# Reading the binding surface of MsrB

A tryptophan, carried on a loop beside a cysteine, is the landmark of the site we are looking at. It belongs to bacterial peptide methionine sulfoxide reductase MsrB, an enzyme that repairs oxidized methionine. Our binder is a 69-residue minibinder. Every structure and binding effect here is computed, and none has been measured.

Here is the target: MTDVKKTDAEWREELTPEQYAVCRCGGTEAPFTGEYWDTKTPGTYHCAGCGAPLFSSDTKYESGSGWPSFWDAIDENAVAEKTDTSHGMVRTEILCAKCDSHLGHVFPDGPQPTGFRYCTNSASLKLEPHDK

And here is the starting binder: ERSRAAIRFYNNLYMLLDYAKEMDEEEGLEGLEEAYEYMIENMDVDEEEAEELKEAFEEIKEIFREAFR

Modelled complex:
Amino acid sequence: MTDVKKTDAEWREELTPEQYAVCRCGGTEAPFTGEYWDTKTPGTYHCAGCGAPLFSSDTKYESGSGWPSFWDAIDENAVAEKTDTSHGMVRTEILCAKCDSHLGHVFPDGPQPTGFRYCTNSASLKLEPHDK
Amino acid sequence: ERSRAAIRFYNNLYMLLDYAKEMDEEEGLEGLEEAYEYMIENMDVDEEEAEELKEAFEEIKEIFREAFR
Repeated sequence: MTDVKKTDAEWREELTPEQYAVCRCGGTEAPFTGEYWDTKTPGTYHCAGCGAPLFSSDTKYESGSGWPSFWDAIDENAVAEKTDTSHGMVRTEILCAKCDSHLGHVFPDGPQPTGFRYCTNSASLKLEPHDK
Repeated sequence: ERSRAAIRFYNNLYMLLDYAKEMDEEEGLEGLEEAYEYMIENMDVDEEEAEELKEAFEEIKEIFREAFR
């Protein structure tokens, strides 16, 4: 059970339409259009839905996909996984472990050291920049 | 055997299907085409690999069209 409980009405009120479509309805933003696909700013990426920390900029890298990509989560409990069989394929959906907001998918096509690529939607993330 | 770049490209195509599924057929196909063109521009592949990726993209478009049948 997640730590965050909000009604659908509360989610709709607190999120922008774009954030709601991605975080709560499992949508995917257009590639190369999100706020963070090419961002290099040091910082921590938090869940847009509940504010939980999800990824560090230290693991962010350029994947060529057009979506924000990370080779690891910020810690082992930040991101939940769920089997996704849509489109006649088996993939692994990733969600915020605290509020179940949809983040994207994780693939085993990433770089060392993990070999994983956490492919996320900018609409599911909010960047908290580090002090310079 | 596919390169790591080709494998990632295939996985990205399924993300494109996720993106397009909320659109009508015509809008979705246009969106898929536009995104594919941009993705190809960001890849360093030879002519043979590019042909394989184009074939993969045609397969993805067929999967998309089938959702409307």

That tryptophan is the target's W67. The binder's first helix lays M15 against it and against the strand residues H105, F107 and C119, while the second helix reaches the target's F32. Substitutions always refer to the binder, and each mutant is built on the best design so far and compared with it.

## Along the loop from T28 to F32

We begin with Y19K+A35R, which is predicted to be very harmful. In the first helix, the binder's Y19 lies along target residues T28, E29, A30 and P31, while A35, in the second, just grazes P31 and F32. The mutant has no reliable bound arrangement. Lysine gives up a broad ring and arginine may crowd the loop, but we cannot separate their effects.

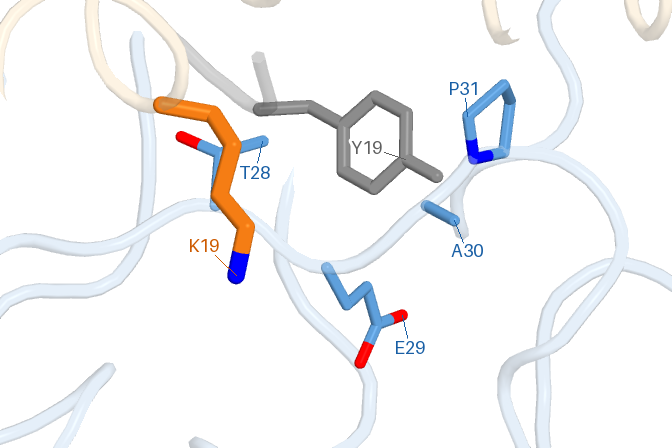
Y19K beside target T28, E29, A30 and P31, with the old side chain gray, the new one orange and target residues blue. The close-ups each come from a single predicted structure, whose polar contacts are dashed; only those that persist from model to model count as bonds in the text.

L16M+M39F is computed to be unfavorable. At binder position 16, methionine keeps leucine's contacts with target P31 and W67. At 39, phenylalanine still meets F32 but trades W67 for S65. Perhaps a rigid ring cannot follow the flexible methionine's path to the tryptophan.

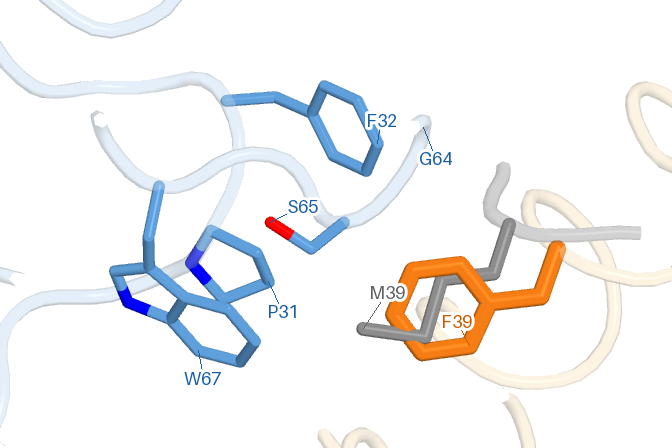
M39F with target P31, F32, G64, S65 and W67.

With A35P+M39N, the prediction is strongly harmful, and no dependable pose emerges. Proline lacks the backbone hydrogen that a helix uses for bonding, and asparagine puts a short polar group where methionine touches the target's F32 and W67. Either could unsettle the second helix's fit.

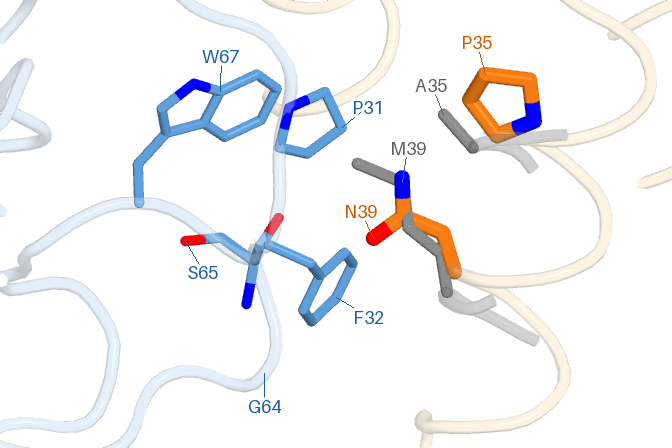
M39N and A35P near target P31, F32, S65 and W67.

## Across the face of the first helix

Y14N+M39F is computed to be highly unfavorable. The binder's Y14 normally covers target H87, M89 and R91, and this mutant cannot be placed with confidence. We have seen M39F in a complex that holds together, so suspicion falls on the small, polar asparagine, though the accompanying substitution differs.

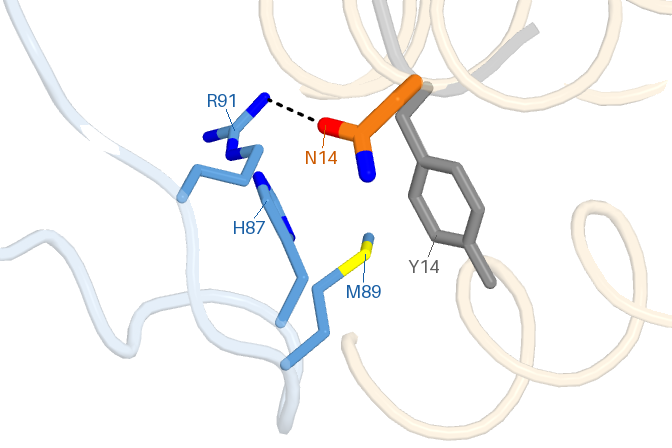
Y14N with target H87, M89 and R91.

Next comes N11F+L17V, also predicted to be very harmful. The binder's N11 rests on target F107 and hydrogen-bonds to D109, while L17 leans on H87. Phenylalanine cannot make that bond, and valine is shorter than leucine and less comfortable in a helix. With no trustworthy pose, these remain possible explanations.

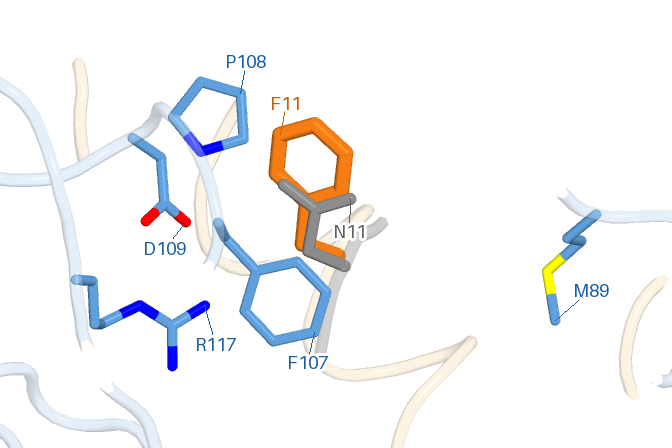
N11F among target M89, F107, D109 and R117.

R8F+Y19W is computed to be unfavorable. Binder position 8 leaves the target's acidic D109 and settles against S63, S65 and R117. Tryptophan at 19 touches the same loop residues as tyrosine, and the binder's M39 loses W67. The added rings may shift the binder's seating.

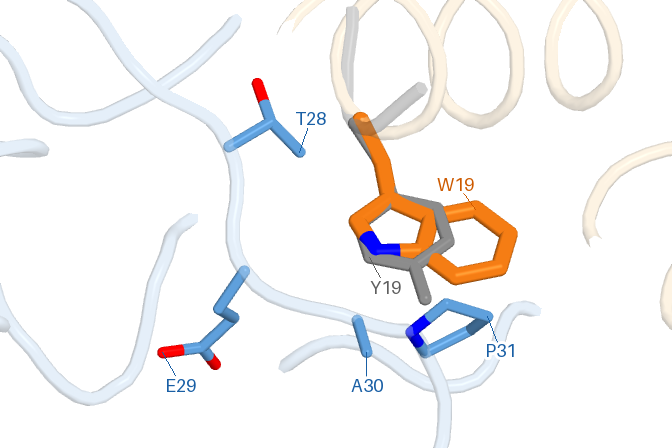
Y19W along target T28, E29, A30 and P31.

Y14L+Y38K is predicted to be helpful. Leucine at binder position 14 keeps target M89 and R91 while letting go of H87. Lysine at 38 still lies against F32, presumably through its hydrocarbon stem. A compact leucine may fit more easily, but the contacts do not say which substitution brings the gain. We carry both forward in the new best design so far.

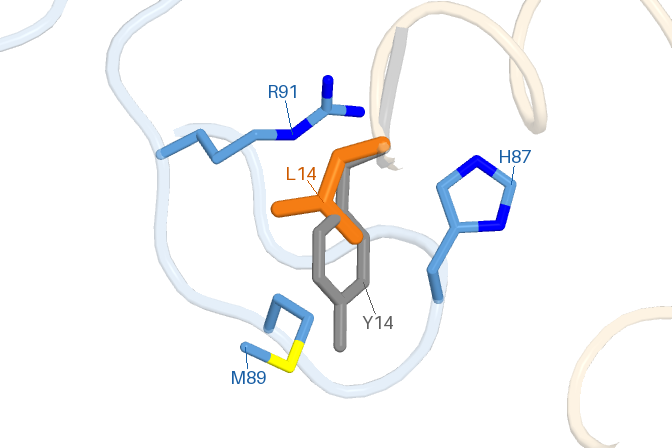
Y14L beside target H87, M89 and R91.

## Around H87, M89 and R91

For Y10M+D18E, the computed effect is strongly unfavorable. Binder position 10 loses its contact with target M89. The binder's D18 touches T28, hydrogen-bonds to H87 and forms a salt bridge with R91. Glutamate, one carbon longer, keeps T28 and the bridge, but loses the H87 bond and approaches the target's negatively charged D84. The binder's L17 also leaves H87. The right charge at the wrong reach may be the trouble.

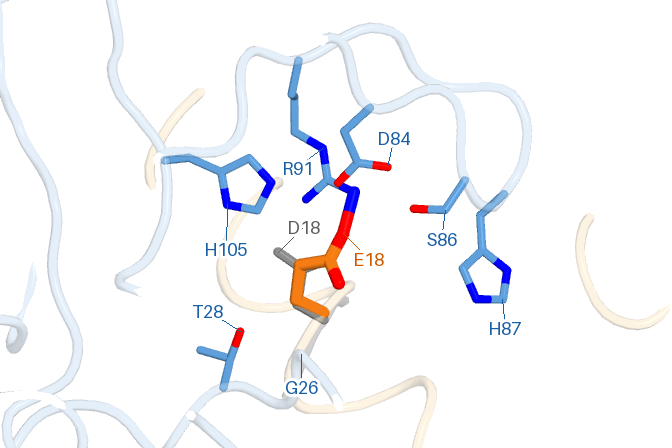
D18E with target T28, D84, H87 and R91.

L14E+M15F is predicted to be very harmful. Glutamate at binder position 14 keeps target M89 and R91 and adds a backbone hydrogen bond with R91. Phenylalanine at 15 retains methionine's partners and also reaches T28 and G104. Extra contact need not mean a better fit: the ring may crowd the pocket, and a charge beside M89 may be costly to strip of water.

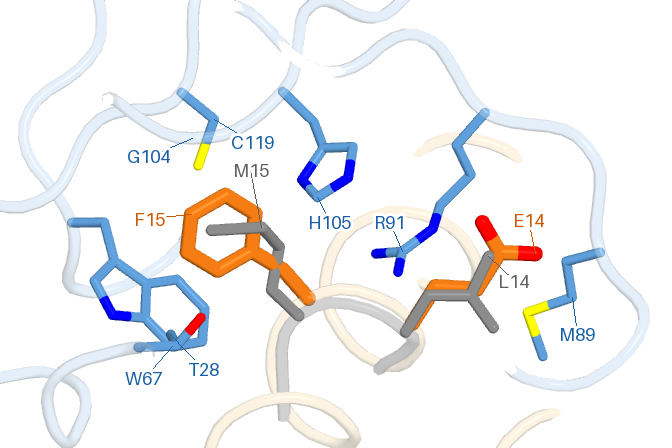
M15F and L14E with target W67, M89, R91, H105 and C119.

Y10M+K21R is predicted to be harmless, though no improvement, so we keep the best design so far. Binder position 10 again loses M89, and position 21 goes from brushing target G26 to brushing S86 and H87. Since Y10M is tolerated here, D18E becomes the likelier cause of the earlier loss.

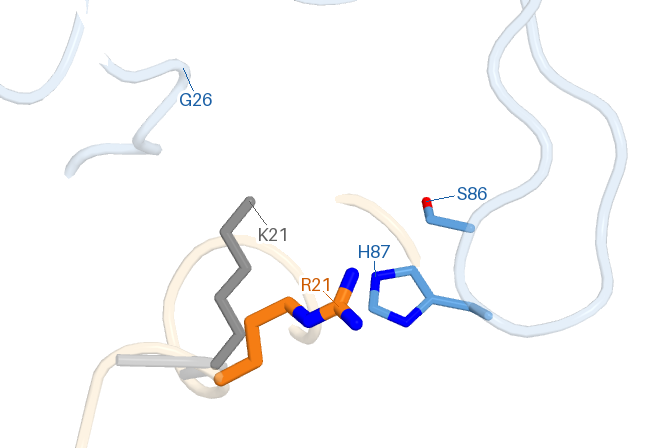
K21R near target G26, S86 and H87.

Now take L14G+L17I, computed to be highly unfavorable. Glycine at binder position 14 makes a backbone hydrogen bond with target R91, but has no side chain to cover it or M89. Isoleucine at 17 still touches H87. The lost packing probably matters, and both new residues also favor a helix less than leucine does.

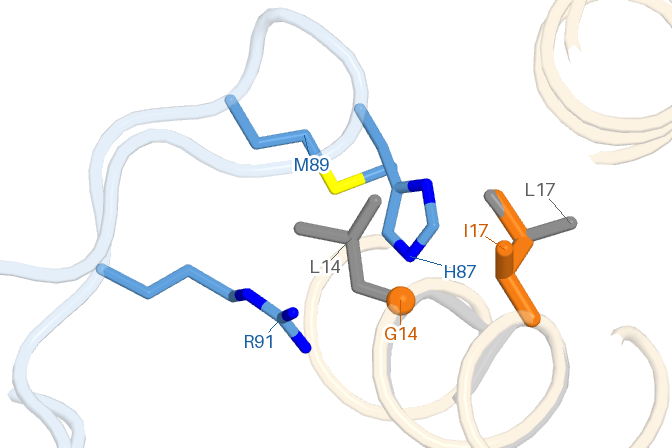
L14G and L17I with target H87, M89 and R91.

## W67 and the neighboring strands

The prediction for N11V+M15T is very harmful. Valine at binder position 11 keeps target F107 but cannot bond to D109. Threonine at 15 reaches only W67, abandoning H105, F107 and C119. The binder's L14 also loses R91, while its N42 picks up F32. The shorter side chain probably leaves the pocket underfilled, on top of the missing hydrogen bond.

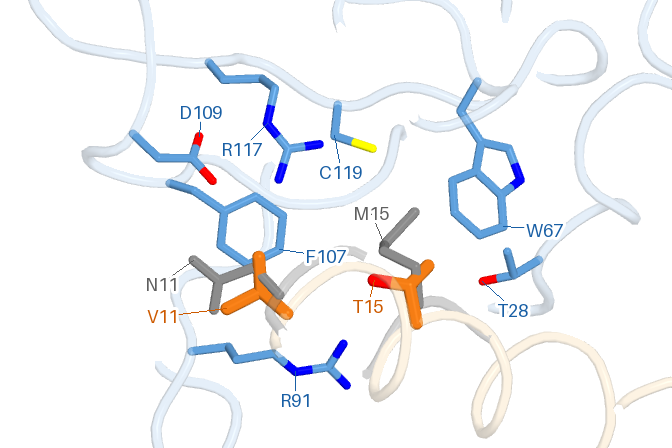
M15T and N11V with target W67, F107, D109 and C119.

L16W+K38N is computed to be strongly unfavorable. Tryptophan at binder position 16 holds target P31 but loses W67, and asparagine at 38 stays against F32. Meanwhile, the binder's A35 and M39 both come away from P31, suggesting that the large ring wedges the second helix off the loop.

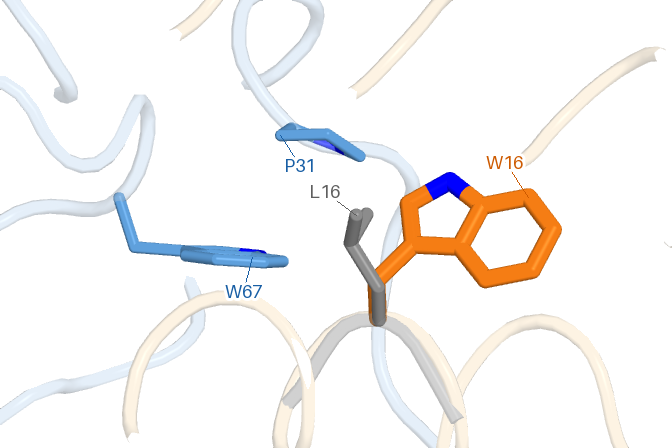
L16W beside target P31 and W67.

N11E+L14M is predicted to be very harmful. Methionine at binder position 14 keeps leucine's partners, and the binder's N42 gains target F32. Glutamate at 11 remains on F107 but loses the bond to D109. That is a plausible cause, because asparagine's amide can donate a hydrogen bond to aspartate and a charged glutamate cannot.

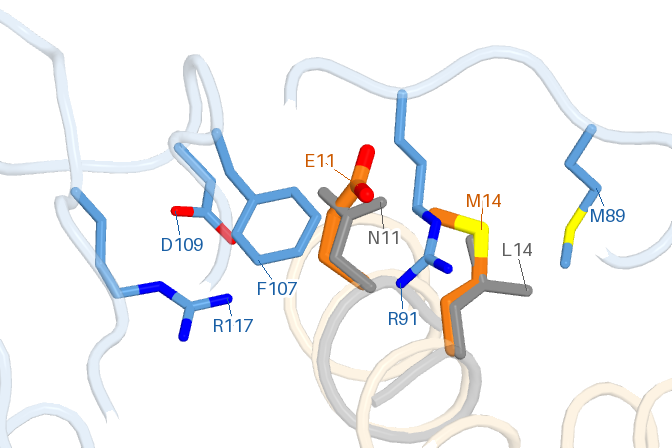
N11E and L14M with target M89, R91, F107 and D109.

## The polar rim

D18R+E22G is computed to be highly unfavorable. Arginine at binder position 18 finds a salt bridge with target D84, hydrogen bonds to T28 and the G26 backbone, and contact with H105. However, it gives up the H87 bond and faces R91 with a like charge, which may outweigh those gains. Position 22 has no lasting target contact before or after, though glycine could loosen the helix.

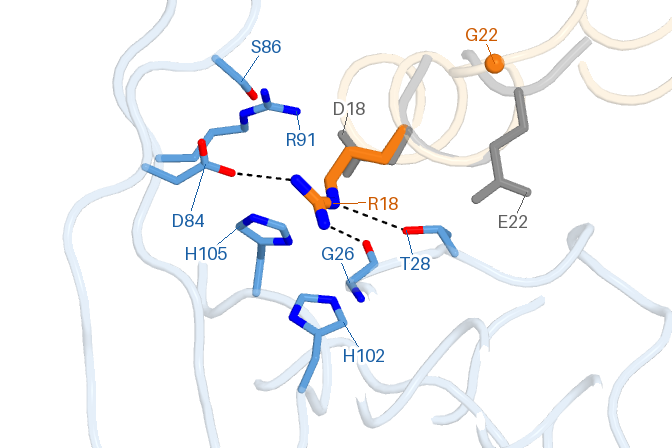
D18R and E22G with target G26, T28, D84, R91 and H105.

N12D+K38Y is predicted to be harmful. At binder position 12, aspartate stays on target S65 and turns the hydrogen bond with R117 into a salt bridge. The restored tyrosine at 38 touches F32, as lysine does. These contacts leave the loss unexplained. Aspartate may pay more to shed water, or lysine may simply be preferable at 38.

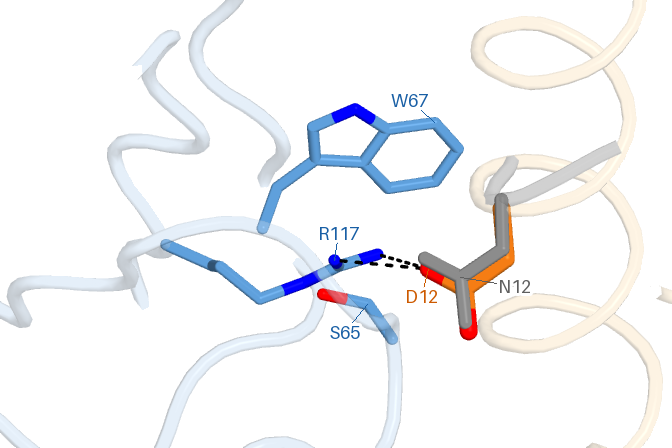
N12D with target S65, W67 and R117.

R8N+D18E comes out as strongly unfavorable in the computation. Asparagine at binder position 8 adds a hydrogen bond to target D109, and L14 gains a backbone bond with R91. Glutamate at 18 keeps its R91 salt bridge, but loses T28 and H87 and again sits near D84. The recurring pattern points to aspartate's shorter reach as the better fit.

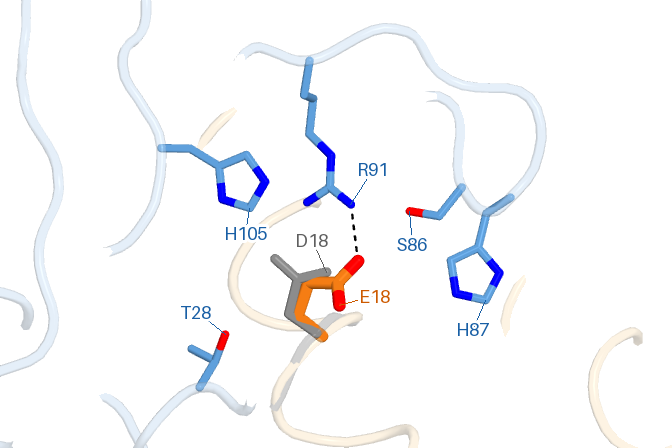
D18E with target T28, S86, H87, R91 and H105.

R8S+E22Q is computed to be favorable. Serine at binder position 8 stays against target D109 and adds a hydrogen bond to it. Glutamine at 22 bonds to the T28 backbone, where glutamate had no steady contact. The binder's K21 now touches and hydrogen-bonds to H87, although L16 loses W67. Neutral donors may be securing the helix at both ends of the site. The pair shares the credit, and this becomes the best design so far.

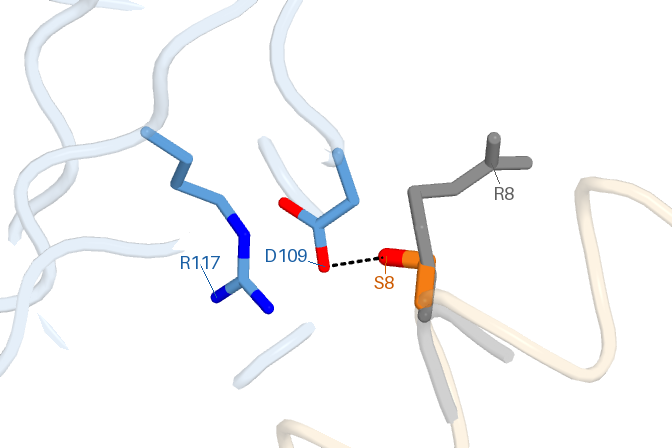
R8S beside target D109 and R117.

L17M+D44G is predicted to be very harmful. Methionine at binder position 17 still touches target H87, but the binder's K21 loses its hydrogen bond there. Position 44, in a binder loop, makes no steady target contact as either residue. The contacts hardly explain so large a loss, and added loop flexibility could contribute.

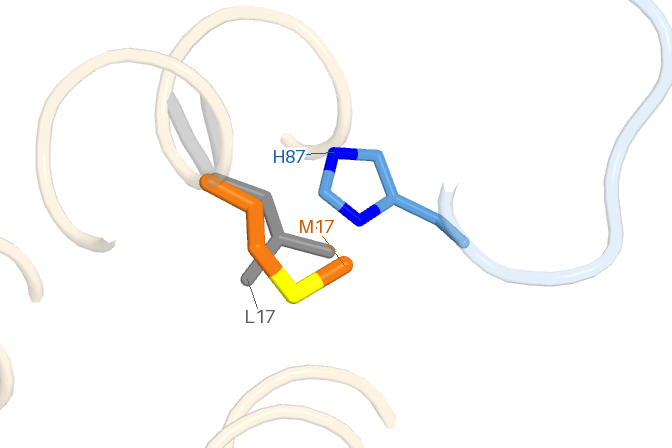
L17M beside target H87.

## The whole interface

The best design overall carries R8S+Y14L+E22Q+Y38K. It is predicted to be far more favorable than the start, with a confidently modelled interface in which the binder's R4 also hydrogen-bonds to the backbone of target G110.

Its sequence is: ERSRAAISFYNNLLMLLDYAKQMDEEEGLEGLEEAYEKMIENMDVDEEEAEELKEAFEEIKEIFREAFR

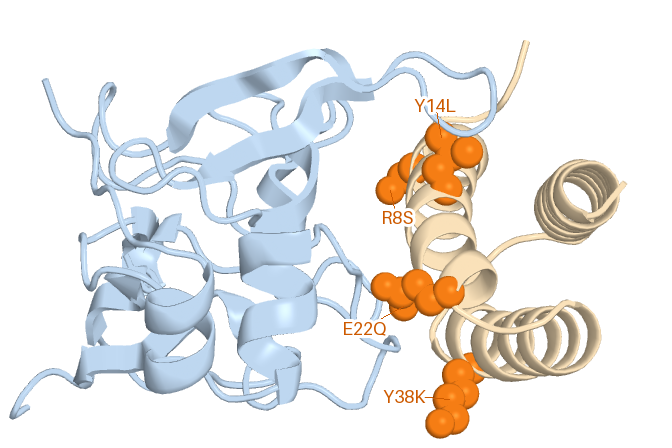
The whole final complex, with the target pale blue, the binder pale orange and side chains that differ from the start as orange spheres.

So what does MsrB want? Because the substitutions come in pairs, preferences at single positions are inferences. At the center, the predictions favor a flexible methionine at binder position 15, against target W67, H105, F107 and C119. Around it they favor leucine at 14 on M89 and R91, at 16 on P31, and at 17 on H87. Tyrosine at 19 covers the T28 to P31 stretch, and methionine at 39 reaches P31, F32 and W67, with lysine at 38 alongside F32.

At the rim, they favor aspartate at binder position 18 for target H87 and R91, and neutral hydrogen-bonding groups elsewhere: serine at 8 and asparagine at 11 for D109, asparagine at 12 for R117, and glutamine at 22 for the T28 backbone. Lysine at 21 adds a bond to H87.

The predictions argue against bulky rings at binder positions 15, 16 and 39, against small or polar replacements at 14 and 15, against losing the donor at 11, and against lengthening or reversing the charge at 18. New glycines and prolines also appear only in unfavorable mutants. Above all, they favor side chains of the right size and reach over ones that merely add contacts.